# Substitutions in a minibinder against At1g66080

The surface that the binder covers on At1g66080, a protein from Pentapetalae, is largely helical. Two helices present aliphatic and aromatic side chains, with charged residues along their margins, and a short strand between them exposes its backbone. The 87-residue minibinder lays its third and fourth helices over the helical part and pairs a strand of its own with the target's. The structures and binding effects described here all come from computation, and none has been measured.

Target sequence: MFGVVFPNRSFPIDISTFTQIDTFHWVLDMNHFVGEAYDQISEMCIFLLNNFNLPPDKALAVYVQSPGSAFVFCGAVTLARPSAVLSLQWPEPGSAAKMQLTAGDSSSLSAKIGVSVEDVAALRSLDVVAERRIEKLAMKVGENLFNFMQSFCGVDGSKLVVPMDILDRWFKKFQEKAKRDPDFLKSFAL

Starting binder: SRELRRRLRGEGSSEAIRELLREAAREHFGREYPPGSLLLIEPEHFEENREIWREFARAITSPDFDERLEEFRRRMREVFERILREQ

Predicted starting complex, target first:
Amino acid sequence: MFGVVFPNRSFPIDISTFTQIDTFHWVLDMNHFVGEAYDQISEMCIFLLNNFNLPPDKALAVYVQSPGSAFVFCGAVTLARPSAVLSLQWPEPGSAAKMQLTAGDSSSLSAKIGVSVEDVAALRSLDVVAERRIEKLAMKVGENLFNFMQSFCGVDGSKLVVPMDILDRWFKKFQEKAKRDPDFLKSFAL
Amino acid sequence: SRELRRRLRGEGSSEAIRELLREAAREHFGREYPPGSLLLIEPEHFEENREIWREFARAITSPDFDERLEEFRRRMREVFERILREQ
Repeated sequence: MFGVVFPNRSFPIDISTFTQIDTFHWVLDMNHFVGEAYDQISEMCIFLLNNFNLPPDKALAVYVQSPGSAFVFCGAVTLARPSAVLSLQWPEPGSAAKMQLTAGDSSSLSAKIGVSVEDVAALRSLDVVAERRIEKLAMKVGENLFNFMQSFCGVDGSKLVVPMDILDRWFKKFQEKAKRDPDFLKSFAL
Repeated sequence: SRELRRRLRGEGSSEAIRELLREAAREHFGREYPPGSLLLIEPEHFEENREIWREFARAITSPDFDERLEEFRRRMREVFERILREQ
């Protein structure tokens, strides 16, 4: 049907490693696969096998869920593009999940990879939303660097004269802020 | 200053740009930054590197952020080095 490999982390696995929920949905429980280090798995290669009967208007979509979070779309493969290496963008675990992980049953609060057969048209909408979010985040980070550089010497509103080491100064300040304020990186996701 | 802004808006030869940057170093940065260590950053430089910024944005939501941060630093350093060579 389909195969999966986690580059540098696993041998190839197939659909039999997943739990089939219904005709069009499969789930991999990361607690049973890698345990609490699930978020160190940052990439996944997914590919269709030659015996998978996927209609041209359908895709095999991949989602990830951190404990207590919603599922987040990572990407898809189709007959036209039958393999891909996907970035697994694990969301923040839910606050209730952090409390429940310390107190109780982890099976319902595990990290999961979901694989689903869906309409290509529906996924196009998800791609647009995800792409817009990435563009907004990129603009906010670029704006943060621009404002930092402008504090040293701006020539006019669009041109800047800065020292060569300005990037290192910005990185140091960025990392210090991220460590000091646990919500700093999340503020860019707005 | 107003004089520096007026000169840079006029954008002359590469030598004229280099002379304006030397003046900026004297007026705003003193001797702390030697000639040739200052960059003129233009809006086009940000637009040319949008894919680098997109990759960094993806890294922010990724569990391997620290590794991707170092790659972003390296790519941006290369961009800045290119700008310096072209001035």

Each design is compared with the parent sequence, meaning the best binder up to that point. Substitutions always refer to the binder.

## W53→S and R58→V

Both positions lie in the binder's third helix, where W53 rests on target V141, G142 and L145, and R58 lies against target I134. Together the substitutions are predicted to diminish binding sharply, and no reliable complex emerges. Losing the broad indole ring from a hydrophobic patch is the likelier cause, although the two changes are not separated.

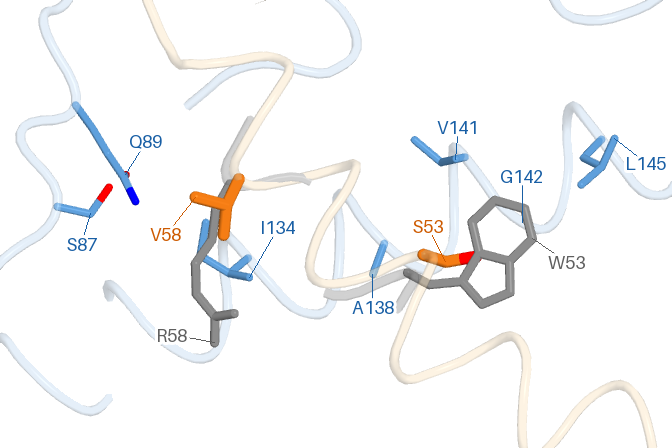
W53→S and R58→V near target I134, V141, G142 and L145, with old side chains gray, new ones orange and target residues blue. Dashes in these pictures mark polar contacts in a single prediction; the text goes by what most predictions agree on, which may be fewer bonds.

## L69→N and L84→V

In the fourth helix, L69 touches target F171 and Q175, while L84 makes no lasting contact. A large drop in binding is predicted, and the binder can no longer be placed with confidence. Asparagine may be too polar beside the target's aromatic ring and is also a poor helix former, but valine could contribute by disturbing the fold.

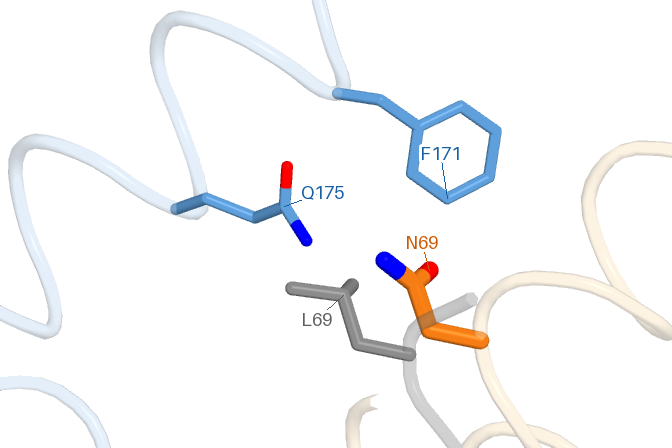
L69→N beside target F171 and Q175.

## R5→K and F65→Q

R5, in the first helix, has no persistent partner on the target. F65, in the fourth, sits against target F174 and L185. This design is predicted to diminish binding. Neither new residue engages the target steadily, and binder L69 loses target Q175. Since R5→K is conservative, the missing aromatic packing at position 65 is the more plausible explanation.

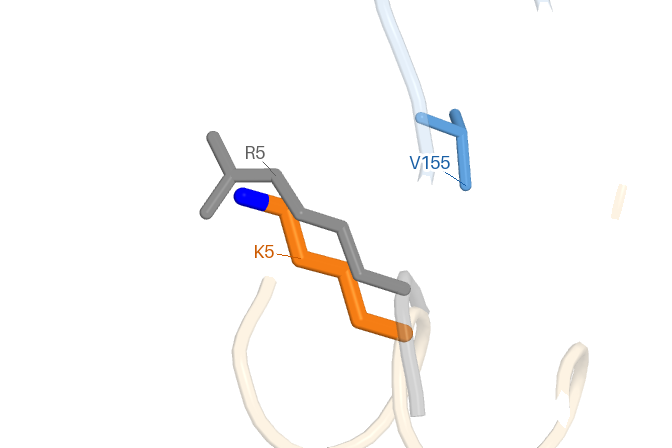
R5→K near target V155, with the old binder laid onto the new pose.

## L69→A

Here the leucine that meets target F171 and Q175 is shortened to a methyl group. The substitution is predicted to boost binding, and the design becomes the parent sequence. Alanine keeps only the contact with F171, but binder F56, I60 and P63 now reach target F171, V141 and Q40, respectively. A small, nonpolar, helix-favoring residue probably lets the surrounding surfaces settle closer together.

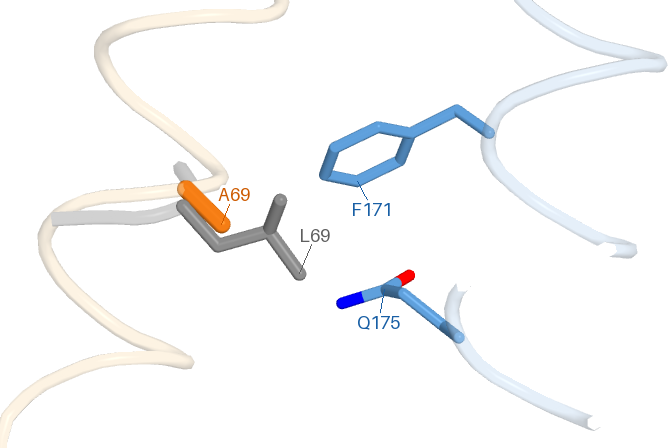
L69→A with target F171 and Q175.

## R54→Q and R73→H

R54, in the third helix, lies against target I134 and forms a salt bridge with E135. R73, in the fourth, touches target F171 and forms a salt bridge with D168. Replacing both is predicted to boost binding, so the pair joins A69 in the parent sequence.

Q54 and H73 make hydrogen bonds to the same acids and retain the neighboring packing, with H73 also reaching target L167. Binder W53 gains target W170 and binder T61 bonds to target Q89, although binder F56 and F72 lose target F171. Shorter polar side chains may satisfy the acids while fitting more closely, but neither substitution can be credited alone.

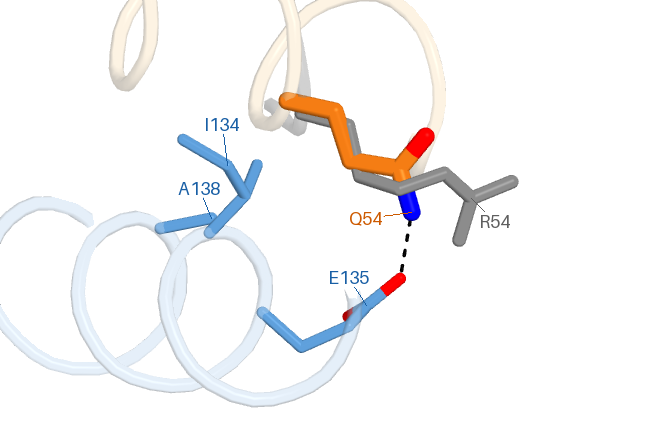
R54→Q with target I134, E135 and A138.

## F56→L and H73→I

F56, in the third helix, contacts target V141, W170 and F174. H73 touches target L167 and F171 and bonds to D168. The prediction is that these substitutions diminish binding. L56 only grazes V141 and W170, while I73 preserves the nonpolar contacts but cannot hydrogen-bond through its side chain. Either the smaller residue in the aromatic cluster or the loss of a partner for the acid could be responsible.

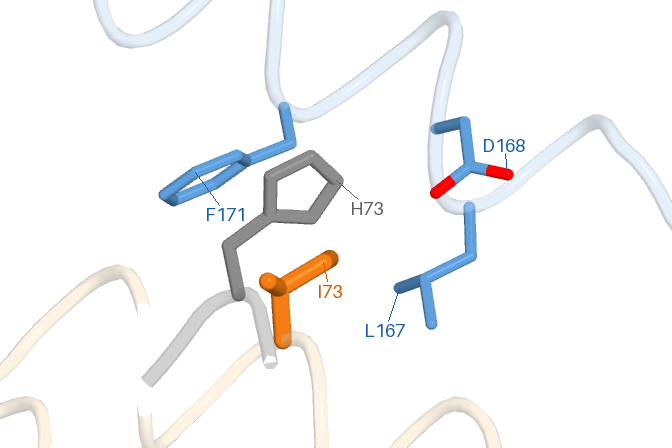
H73→I with target L167, D168 and F171.

## R68→M and E81→Q

Of these fourth-helix residues, R68 has no regular target contact and E81 leans on target M164. Predicted binding is essentially unchanged, and the parent sequence stays. M68 remains unengaged and Q81 still meets M164, suggesting that this contact does not need a charge. The bond from binder T61 to target Q89 disappears without evident cost.

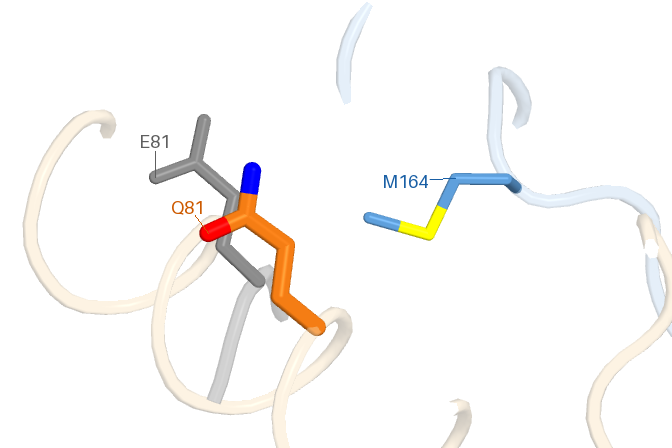
E81→Q beside target M164.

## P63→N

P63 occupies the loop between the third and fourth helices, touching target D39 and Q40. Asparagine here is predicted to leave binding about where it was, and is not kept. It gives up both contacts and merely brushes target S42, so the proline's packing appears to contribute little.

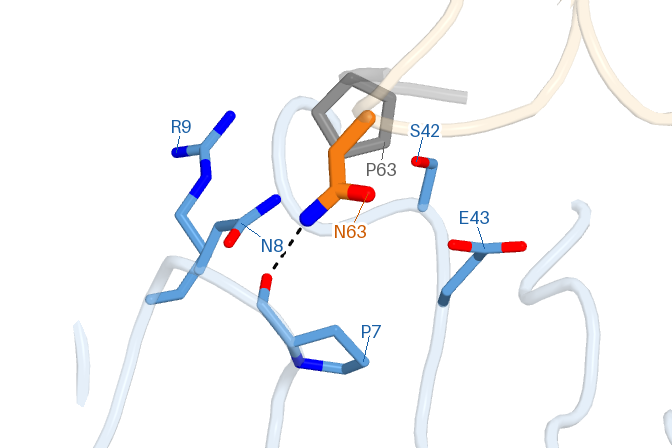
P63→N near target S42 and E43, with the old binder laid onto the new pose.

## R5→A and D64→W

In the current parent sequence, R5 touches target D156, and the loop residue D64 makes glancing contact with target S42. No appreciable change in binding is predicted, and neither substitution is retained. A5 still meets D156, and W64 lies against target E43. A large ring probably gains little on this polar rim.

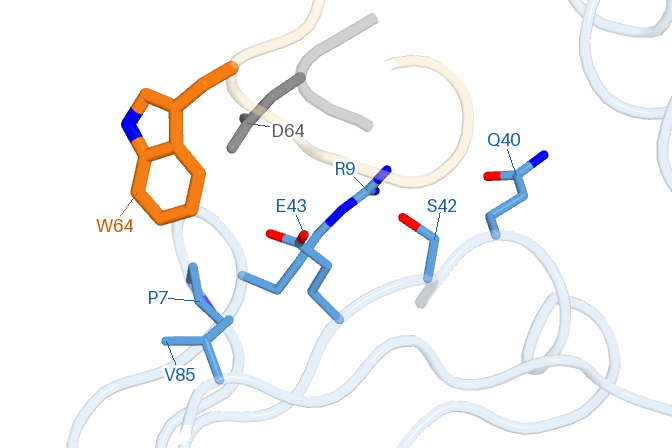
D64→W near target Q40, S42 and E43.

## L20→Y and A57→E

L20, in the second helix, only skims target V155, whereas A57, in the third, sits against target L137 and A138. The pair is predicted to diminish binding severely. Y20 hydrogen-bonds to target D156, and E57 touches target Q89, I134 and L137 and forms a salt bridge with R133. However, binder W53 loses target G142 and L145, and binder Y33 loses its bond to target R169. Glutamate may push the third helix off its seat, though the tyrosine's share is unknown.

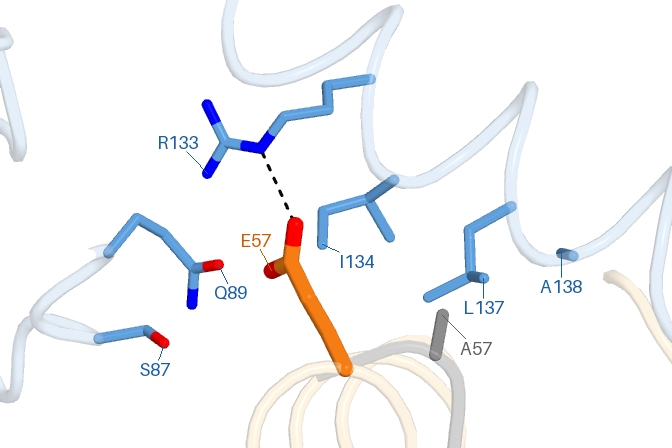
A57→E among target Q89, R133, I134, L137 and A138.

## A69→M

Position 69, now an alanine against target F171, receives a long, flexible side chain. This is predicted to diminish binding. Methionine reaches target F174 as well as F171, but binder W53, I60 and F65 lose target W170, V141 and Q175, respectively. As with the original leucine, extra bulk seems to hold neighboring residues away from the target.

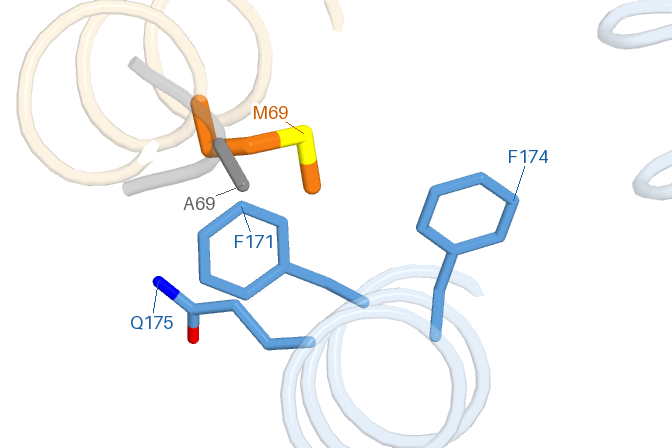
A69→M with target F171, F174 and Q175.

## H28→D and I60→L

H28, in the second helix, contacts target C153, and I60, in the third, contacts target L137, V141 and L185. The design is predicted to bind about as well as the parent sequence, which is retained. D28 has no stable partner, while L60 shifts to target F174 and F188. Near the target strand, binder A24 loses V161 as binder L8 gains it. Such exchanges may roughly cancel.

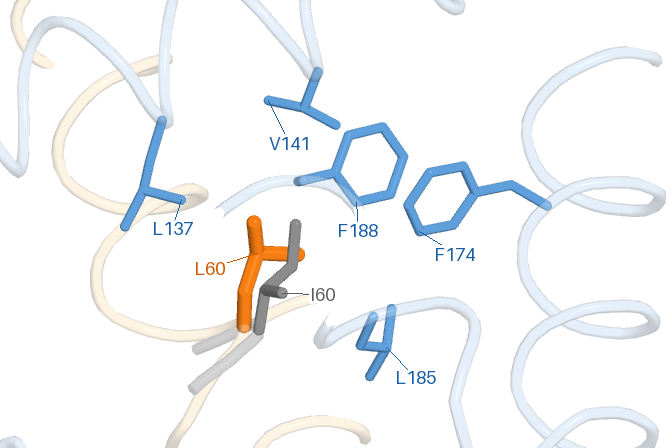
I60→L among target L137, V141, F174, L185 and F188.

## S37→W and R77→W

S37, in the loop before the binder's strand, makes a backbone hydrogen bond with target M164. R77, in the fourth helix, forms a salt bridge with target D168. With tryptophan at both sites, predicted binding falls steeply and the model finds no dependable arrangement. Crowding of the strand pairing, loss of the salt bridge, or both could account for this.

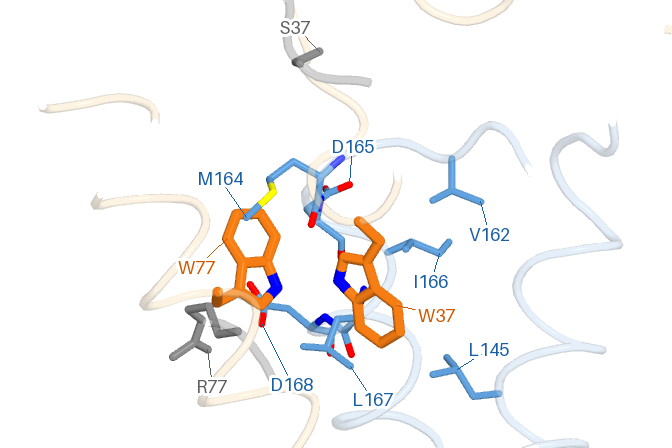
S37→W and R77→W near target M164, L167 and D168, with the variant laid onto the earlier design's pose.

## A57→M

This substitution changes only the alanine facing target L137 and A138. It is predicted to diminish binding greatly, leaving no trustworthy bound structure. Methionine is uncharged, so its failure alongside that of the glutamate design points to size: the helices probably approach too closely here to admit a long side chain.

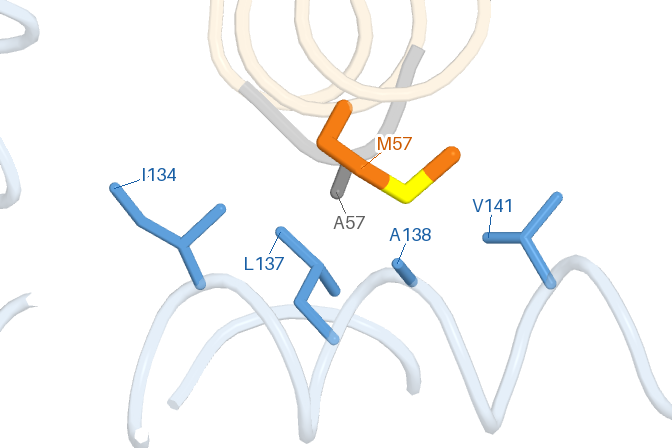
A57→M with target I134, L137, A138 and V141.

## F65→T

In the parent sequence, F65 lies against target F174, Q175 and L185. Threonine is predicted to diminish binding. It makes no sustained target contact, and binder I60 loses target V141. A new salt bridge from binder R58 to target E131 does not compensate. Consistent with the earlier glutamine design, this patch appears to need a large hydrophobic partner.

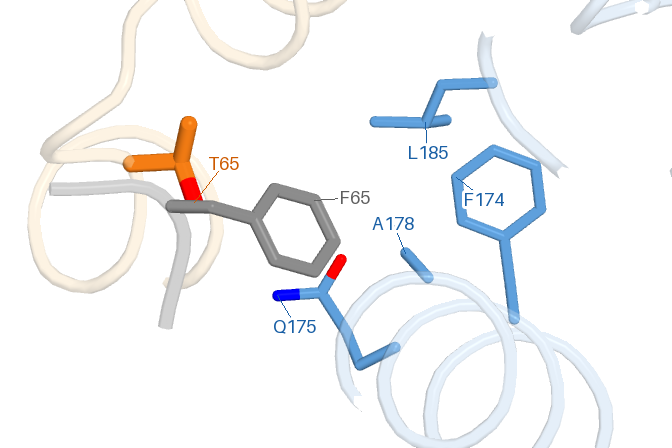
F65→T with target F174, Q175, A178 and L185.

## P63→S

The loop proline beside target D39 and Q40 is exchanged for a small polar residue. The predicted effect on binding is negligible, and proline stays. S63 hydrogen-bonds to target E43 through both backbone and side chain, but such exposed bonds probably do little more than replace bonds to water.

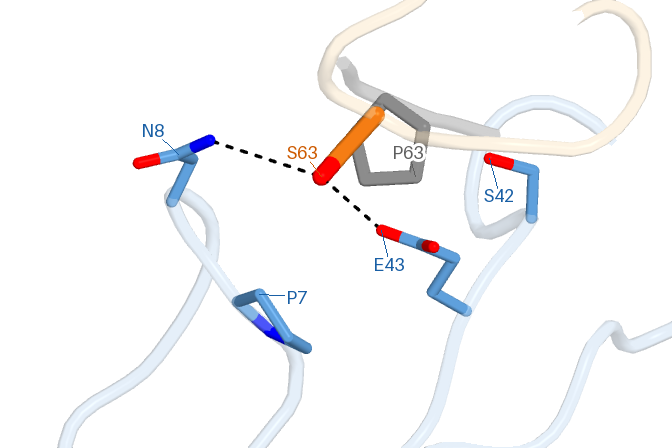
P63→S near target S42 and E43, with the old binder laid onto the new pose.

## What the target asks of a binder

The best design overall carries R54→Q, L69→A and R73→H. It is predicted to bind far more strongly than the starting binder, and its interface is modelled with confidence.

Final binder: SRELRRRLRGEGSSEAIRELLREAAREHFGREYPPGSLLLIEPEHFEENREIWQEFARAITSPDFDERAEEFHRRMREVFERILREQ

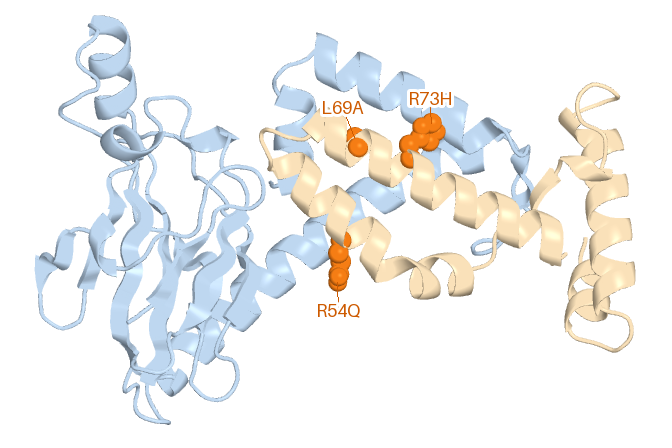
The final complex, with the target pale blue, the binder pale orange and side chains that differ from the start as orange spheres.

The predictions favor aromatic residues over the target's hydrophobic helical surface: binder F65 against F174 and L185, W53 against V141, G142, L145 and W170, and F56 against V141, W170 and F174. The case is clearest for F65, since the other two change only in combination. Among these rings, alanine is preferred at binder position 57, facing target L137 and A138, and at position 69, facing target F171.

At the acidic margins, the favored combination is binder Q54 bonding to target E135 and binder H73 to target D168, with the R77 salt bridge intact. The final model also keeps the backbone bonds from binder S37, L39 and I41 to target M164, V162 and L160, although their contribution is not tested in isolation.

Binder positions 5, 63, 64, 68 and 81 appear tolerant of the changes tried, and new contacts on the polar rim bring no predicted gain. The changes to avoid are long side chains at 57 or 69, smaller or polar replacements for the central aromatics, and paired tryptophans at 37 and 77. Added contacts seem to help only when they leave the hydrophobic center closely fitted.